The target is the bacterial small ribosomal subunit protein bS6.

Target sequence: MKTKTTKATKTVKISKEIKTAETKPVVGVAHQYELVVVYPSSENELGAEKLISEKCKKRSLKVVSVDKWGTKTMAYEIKKQSRGYYLKLVIEGAAEAVQLLEKDLQMDDTMLRFLLIRI

Starting nanobody, numbered sequentially along the chain: EVQLLESGGGEVQPGGSLRLSCAASGFTLIGDAVHWYRQAPGKQREWVSTIFDGVMQLYASSVKGRFTISRDNAKNTLYLQMSSLRAEDTAVYYCAKRVWDYESLRQEWYWGQGTLVTVKP

The predicted pose of the binder on its target:
């Protein structure tokens, strides 16, 4: 008799419901941050905003606004590039989520630079 | 040996102006993000302004339109031009730089000693 399959399904569903219901409550006190990202100019035309927004959503961070600064000449070359595509975002979420995002951005080989400020 | 040294604080009347300076050593301001923060008596330290990559100047909403951040790369010096000063701008002002430490996988902050700005009522 495999009535445990039903109970195991309930356990898995409970875990899913807890994860789904708790993604919001696990986030601590929300703060707003300014995030500036600089991508290679060739990528900014097709999806830089999408890339950074997806990284934010992965960390349960809300993108409040996006300001597209466009392509600018950088103060010095990074990865043999003298120009980059600049995006400024306002994001909102818990400090812990922002710290994880910051680590993600430090490890992102496609990104030239970023800046993160709590406002 | 990152070092930051603020100067230019003092007493002013409401509506007055001051220019703060931050002399940097141990790193170059070119292409870096450098910040102004302030701490009023009895309050937590708060962000005021940032210059990033020489092409972006960012300001807290409370100072936007009144404060201007700038730099002189030849002198490796950061400035904060403050105008239309108000009593609530009274604080110790700090310049600050954040560095990513790959060994600890965390941000390390470097702060100057601070310079006091007093706006007398």
């Amino acid at each position: 008799m495999k009535t445990k399959t039903t109970k195991a399904t309930k356990t898995v569903k409970i875990s899913k419901e807890i994860k789904t219901a708790e993604t919001k409550p696990v986030v601590g006190v929300a703060h707003q941050y300014e995030l500036v990202v600089v991508y290679p100019s060739s990528e900014n035309e097709l999806g830089a905003e999408k890339l950074i927004s997806e990284k934010c959503k992965k960390r349960s961070l809300k993108v409040v606004s996006v300001d597209k600064w466009g392509t600018k000449t950088m103060a010095y070359e990074i990865k043999k590039q003298s120009r980059g595509y600049y995006l400024k975002l306002v994001i909102e979420g818990a400090a812990e989520a922002v710290q994880l995002l910051e680590k993600d951005l430090q490890m992102d080989d496609t990104m030239l630079r970023f800046l993160l400020i709590r406002i | 040996e990152v070092q930051l040294l603020e100067s230019g604080g003092g007493e002013v009347q409401p509506g007055g102006s001051l220019r703060l300076s931050c002399a940097a050593s141990g790193f170059t301001l070119i292409g870096d993000a450098v910040h102004w923060y302030r701490q009023a008596p009895g309050k937590q330290r708060e962000w005021v302004s940032t210059i990033f990559d020489g092409v972006m100047q960012l300001y807290a909403s409370s100072v936007k339109g009144r404060f201007t951040i700038s730099r002189d790369n030849a002198k490796n010096t950061l400035y904060l031009q403050m105008s239309s000063l108000r009593a609530e701008d009274t604080a110790v002002y700090y310049c600050a730089k954040r560095v990513w430490d790959y060994e600890s996988l965390r941000q390390e902050w470097y702060w100057g000693q601070g310079t006091l700005v007093t706006v007398k009522p």

Every statement about binding rests on a prediction, and structures and outcomes alike are computed rather than measured.

## Trial 1: position 98

The edit Arg98 to Ser, in the binder's CDR3, is favored by the calculation. Arginine forms a salt bridge with target Glu102, whereas serine only grazes target Leu115. The binder shifts, so that its Asp32 hydrogen bonds to and rests against target Tyr76, and its His35 meets target Leu115. Binder Gly31 loses a backbone hydrogen bond to target Arg113, and binder Thr50 draws away from target Ile117. The small side chain probably helps by letting the binder seat differently. This variant becomes the parent sequence, the running best against which later edits are judged.

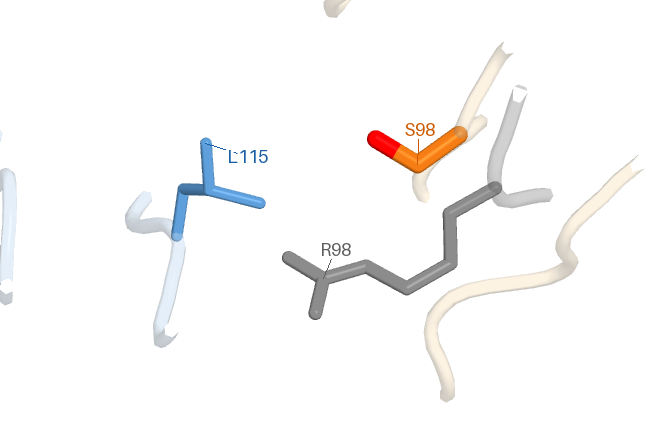
Arg98 to Ser near target Leu115, with the old binder laid onto the new pose, the old side chain gray, the new one orange and the target blue. Each close-up shows one of several predicted models, with close polar atoms joined by dashes; the discussion ignores those that don't recur across predictions.

## Trial 2: position 52

For Phe52 to Trp in CDR2, the predicted effect is negative. Phenylalanine lies against target Val36, Val38, Tyr86, Arg113 and Leu115, a largely nonpolar patch of strand residues. Tryptophan reaches target Phe114 but gives up Tyr86. The pose moves, gaining some contacts while binder Asp32, His35 and Asp53 lose packing. The larger ring may fit the patch only by displacing its neighbors.

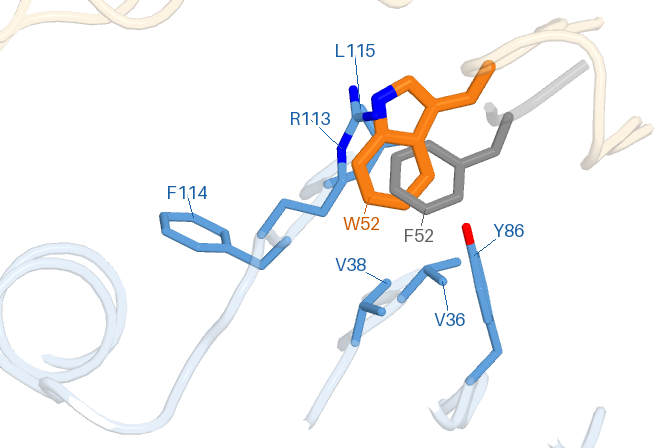
Phe52 to Trp among target Val36, Val38, Tyr86, Arg113, Phe114 and Leu115.

## Trial 3: position 52

Phe52 to Tyr leaves the prediction about the same. Tyrosine keeps most of the original packing, reaches target Trp69 and hydrogen bonds to target Arg113. In the adjusted pose, binder Leu58 and Trp100 gain contacts while binder His35 and Met56 lose some. A single ring seems to suit the site, with gains and losses roughly cancelling. The parent sequence keeps Phe52.

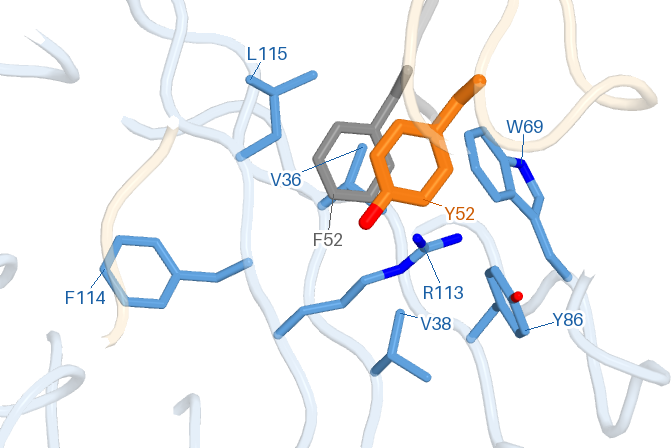
Phe52 to Tyr with target residues including Val36, Val38, Trp69, Tyr86, Arg113 and Leu115.

## Trial 4: position 108

The calculation is essentially indifferent to Glu108 to Trp in CDR3. Although the pose shifts, neither side chain holds a lasting contact with the target, which may be why so different a size and charge are tolerated. The edit is not kept.

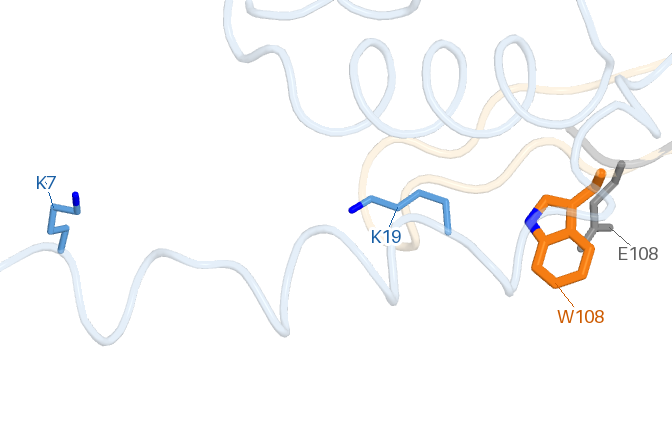
Glu108 to Trp, shown with target Lys7 and Lys19.

## Trial 5: position 53

Asp53 to Tyr in CDR2 is strongly disfavored by the calculation. Aspartate hydrogen bonds to the backbone of target Ala75 and to target Tyr86, against which it also packs, and forms a salt bridge with target Arg113. Tyrosine instead lies against target Ile78 and Arg113, hydrogen bonding to the latter. As the pose moves, binder Trp100 gains contact with that arginine and binder Phe52 loses it. A long, neutral ring apparently cannot replace a compact carboxylate that serves several polar partners at once.

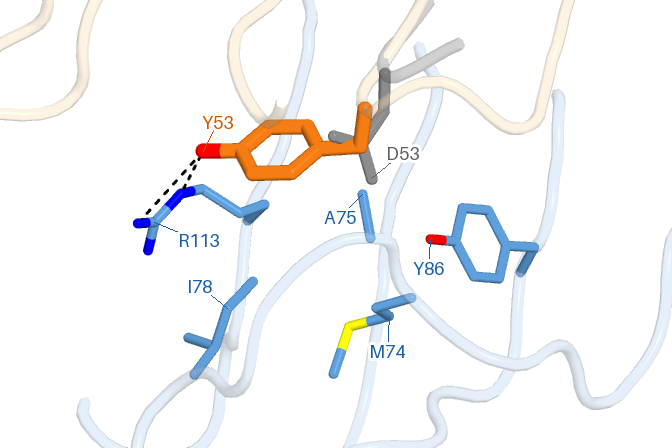
Asp53 to Tyr beside target Met74, Ala75, Ile78, Tyr86 and Arg113.

## Trial 6: position 110

Tyr110 to Phe in CDR3 has a roughly neutral predicted effect. The pose moves, but neither ring engages the target consistently, and the hydroxyl appears dispensable. Tyr110 stays in the parent sequence.

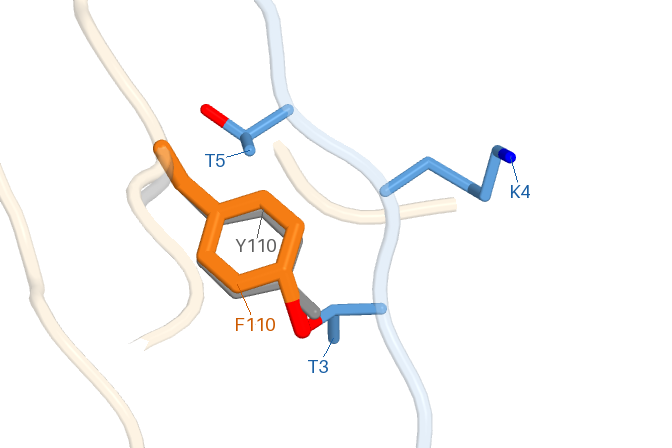
Tyr110 to Phe with target Thr3, Lys4 and Thr5, the old binder superimposed on the new pose.

## Trial 7: position 59

With Tyr59 to Asn in CDR2, the prediction hardly changes. Both residues make only glancing contact with target Glu34. Packing is lost between binder Trp47 and target Ile119 and between binder Val55 and target Lys72, which suggests that these contacts are not decisive. The edit is set aside.

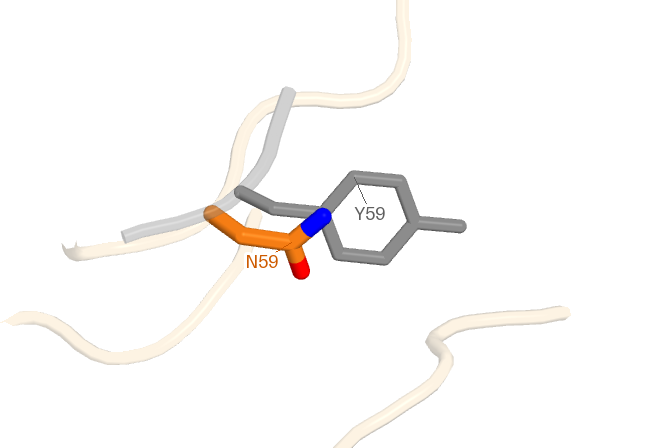
Tyr59 to Asn, with no target residue near enough to draw.

## Trial 8: position 105

Leu105 to Pro in CDR3 is neither favored nor disfavored. Leucine rests against target Gln106 and hydrogen bonds to it through the backbone, while proline has no persistent partner. The shifted binder also loses the contacts of its Asp32 with target Tyr76 and of its Gln107 with the backbone of target Phe114. New contacts from binder Gly31, Thr50 and Trp100 to target Arg113, Ile117 and Met111, respectively, may compensate. Leu105 is retained.

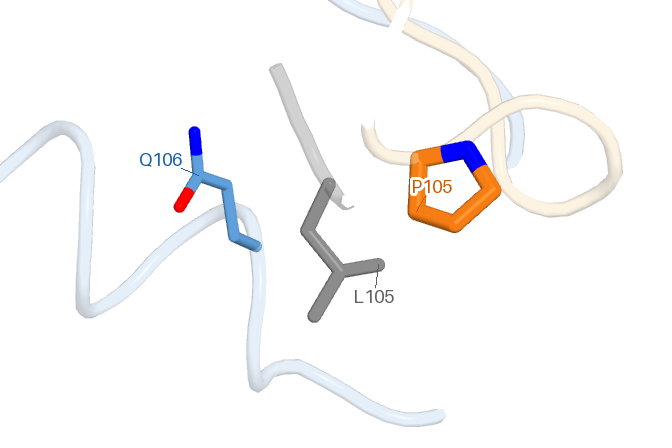
Leu105 to Pro next to target Gln106.

## Trial 9: position 110

The predicted effect of Tyr110 to Asn in CDR3 is negative. Neither residue has a stable target contact, so direct interactions do not explain the result. Elsewhere, binder Asp32 and His35 lose packing, and binder Leu105 loses its hydrogen bond to target Gln106. Since phenylalanine is tolerated here, an aromatic ring may support the binder's own loop structure.

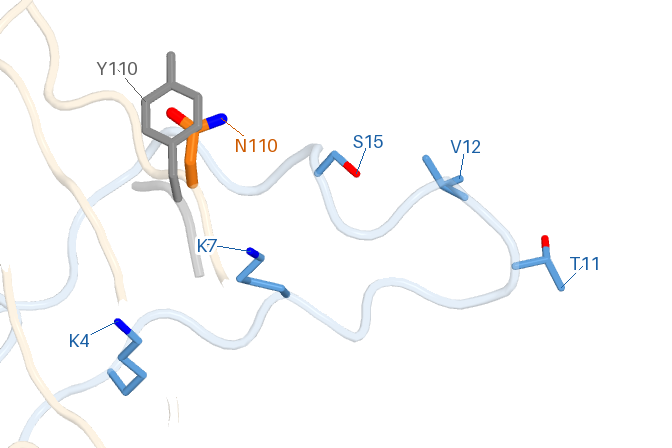
Tyr110 to Asn, shown with target Lys4, Lys7, Thr11, Val12 and Ser15.

## Trial 10: position 99

Val99 to Thr in CDR3 makes little difference to the calculation. The two side chains have a similar branched shape, and neither stays in contact with the target. Binder Asp32 loses its packing against target Tyr76 at no evident cost. The parent sequence is unchanged.

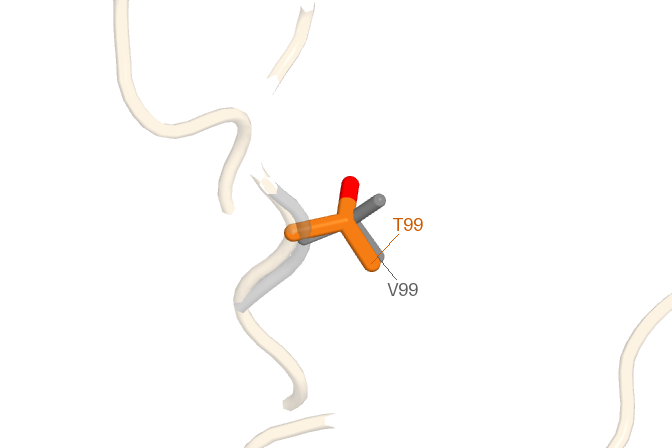
Val99 to Thr, with the old binder laid onto the new pose and no target residue within drawing range.

## Trial 11: position 100

For Trp100 to Tyr in CDR3, the predicted effect is positive. Both rings lie against target Phe114, and although the pose shifts, no contact is gained or lost elsewhere. The smaller ring may fit more comfortably, but the contacts do not establish a reason. Tyr100 joins Ser98 in the parent sequence.

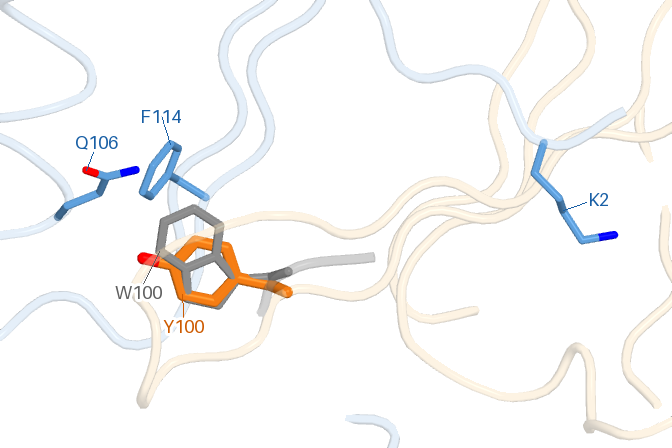
Trp100 to Tyr with target Lys2, Gln106 and Phe114.

## Trial 12: position 98

The calculation strongly disfavors Ser98 to Leu in CDR3. Serine brushes target Leu115, but leucine, though larger and more hydrophobic, finds no lasting contact. The binder moves and regains the hydrogen bond from its Gly31 to target Arg113, while its His35, Trp47 and Leu58 part from target Leu115, Glu34 and Lys88, respectively. Arginine at this position also goes with the Gly31 bond and no contact from His35 to target Leu115, suggesting that bulk here forces a poorer seating.

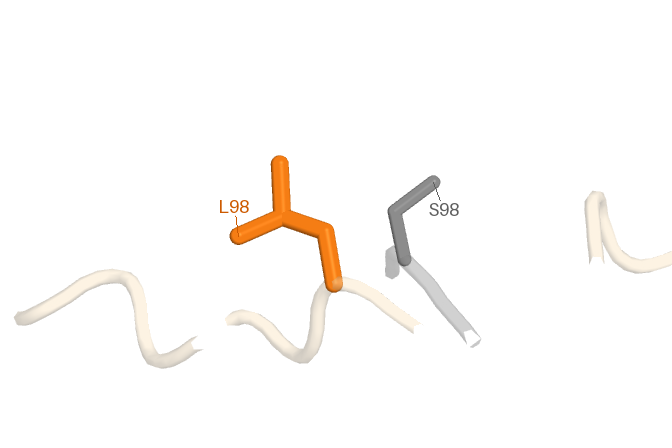
Ser98 to Leu, with the old binder overlaid on the new pose and no target residue close enough to show.

## Trial 13: position 32

Asp32 to Tyr in CDR1 is disfavored by the calculation. Aspartate hydrogen bonds to target Tyr76 and pairs with the positive charge of target Arg113, whereas tyrosine merely skims that arginine. In the altered pose, binder Gly31 bonds to target Arg113 and binder His35 leaves target Leu115. The likely cost is that polar interactions are surrendered without useful ring packing in return.

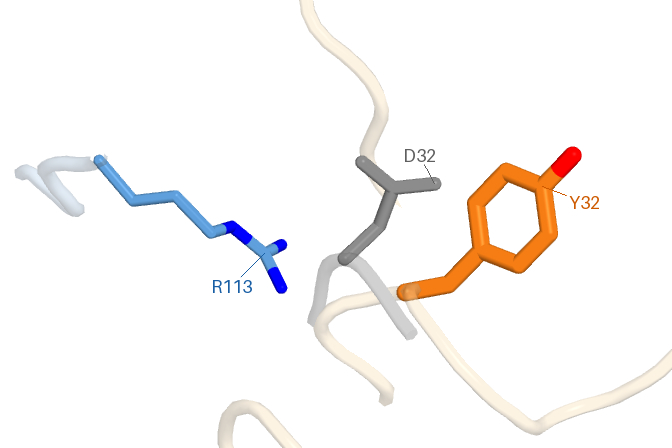
Asp32 to Tyr near target Arg113, with the old binder placed on the new pose.

## Trial 14: position 50

Thr50 to Leu in CDR2 has a large negative predicted effect. Threonine sits just within reach of target Leu115 and Ile117, and leucine packs against both, with no contact changes elsewhere. Added hydrophobic contact would ordinarily seem helpful, so the contacts do not account for the outcome. Leucine may crowd the site, or threonine may better support the binder's own strand.

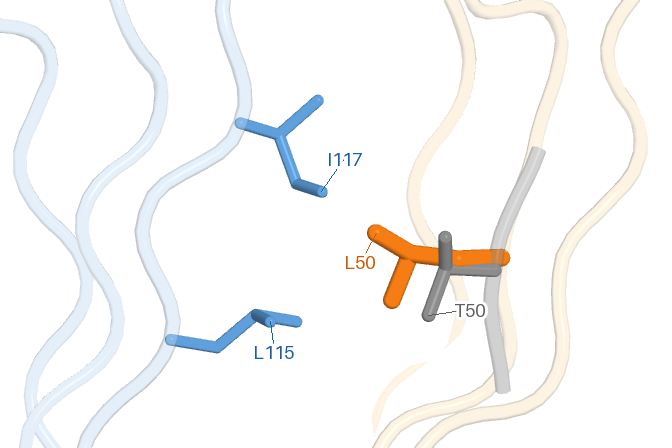
Thr50 to Leu facing target Leu115 and Ile117.

## Trial 15: position 104

The calculation favors Ser104 to Gly in CDR3. Serine has no regular target partner, whereas the glycine backbone hydrogen bonds to target Arg113. In the new pose, binder Tyr100 rests against that arginine and bonds to the backbone of target Phe114, and binder Leu105 reaches target Met111. In exchange, target Arg113 loses its salt bridges to binder Asp32 and Asp53 and its contact with binder Phe52. Glycine's backbone freedom plausibly lets CDR3 settle more closely against the target. Gly104 is carried into the parent sequence.

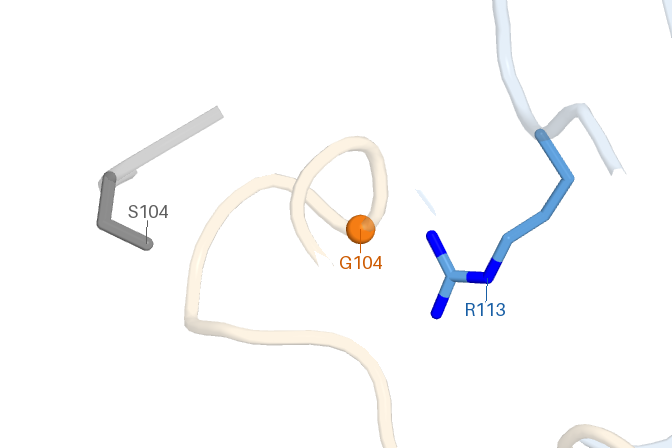
Ser104 to Gly beside target Arg113, with the old binder superimposed on the new pose.

## Trial 16: position 31

With Gly31 to Glu in CDR1, the predicted effect is negative. Glycine lightly contacts target Ala75 and Tyr76, and glutamate packs against the latter. The pose shifts and restores the salt bridges from binder Asp32 and Asp53 to target Arg113. However, binder Asp32 and His35 lose packing against target Tyr76 and Leu115, and binder Asp53 loses its bond to the backbone of target Ala75. The added side chain seems to disturb a fit that matters more than the recovered charge pairs.

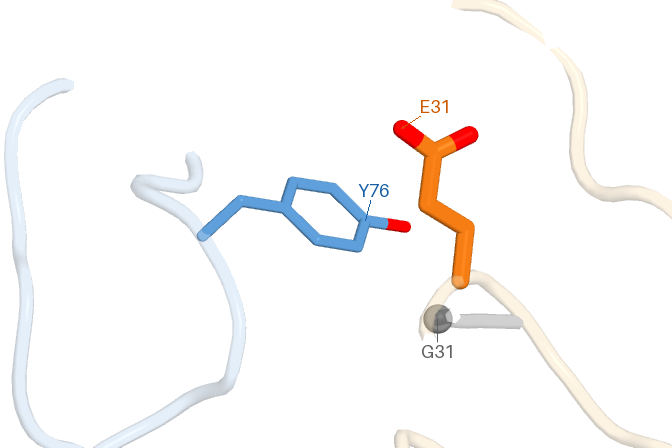
Gly31 to Glu at target Tyr76, with the old binder laid onto the new pose.

## Trial 17: position 98

Ser98 to Leu, now made in the parent sequence containing Gly104, is again strongly disfavored. Leucine gives up serine's light contact with target Leu115 and establishes none of its own. Binder Gly31, Thr50 and Phe52 gain contacts as the pose moves, but binder Asp32 separates from target Tyr76 and binder His35 from target Leu115. This largely reverses the rearrangement of trial 1 and supports the inference that position 98 needs a small residue.

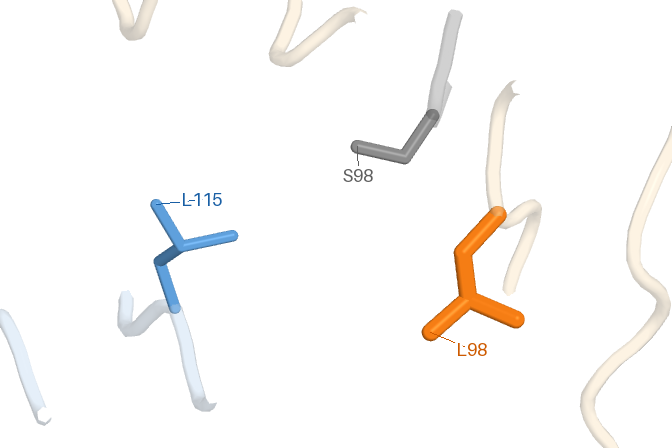
Ser98 to Leu near target Leu115.

## Final design

The best design in the series carries Arg98 to Ser, Trp100 to Tyr and Ser104 to Gly. The calculation strongly favors it over the starting nanobody, and its interface is predicted with confidence.

Final sequence: EVQLLESGGGEVQPGGSLRLSCAASGFTLIGDAVHWYRQAPGKQREWVSTIFDGVMQLYASSVKGRFTISRDNAKNTLYLQMSSLRAEDTAVYYCAKSVYDYEGLRQEWYWGQGTLVTVKP

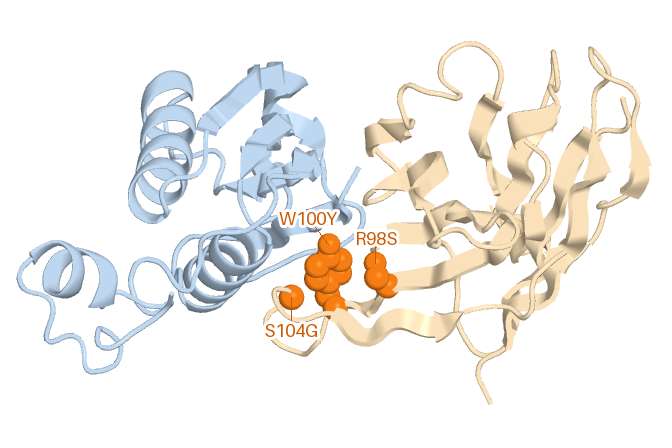
The whole final complex, with the target pale blue, the binder pale orange and the side chains that differ from the start as orange spheres.

## What the predictions favor against bS6

The predictions favor nonpolar cover over the target's strands. Binder Phe52 lies on target Val36, Val38, Tyr86 and Leu115, where a single aromatic ring, phenylalanine or tyrosine, does better than tryptophan. Around it, binder His35 meets target Leu115, binder Trp47 covers target Glu34, Ile117 and Ile119, and binder Val55, Met56 and Leu58 extend the contact to target Trp69, Lys72 and Lys88. These surrounding binder positions are not varied, so their preferences are untested. The same holds for binder Lys64, which sits near the like charge of target Lys88.

Beside the target loop containing Ala75 and Tyr76, aspartate is preferred to tyrosine at binder positions 32 and 53. Binder Asp32 hydrogen bonds to target Tyr76, and binder Asp53 to target Tyr86 and the Ala75 backbone. Their salt bridges to target Arg113 are absent from the best design, which engages that arginine through CDR3. In this binder loop the predictions favor tyrosine at 100 and glycine at 104. Binder Leu105 adds packing on target Gln106, Met111, Arg113 and Phe114, although proline is tolerated there in an earlier parent sequence.

Finally, the predictions favor keeping binder Gly31, Thr50 and Ser98 small and binder position 110 aromatic. The edits most to be avoided are leucine at 50 or 98 and tyrosine at 53, each of which adds bulk where a compact polar side chain is predicted to serve far better.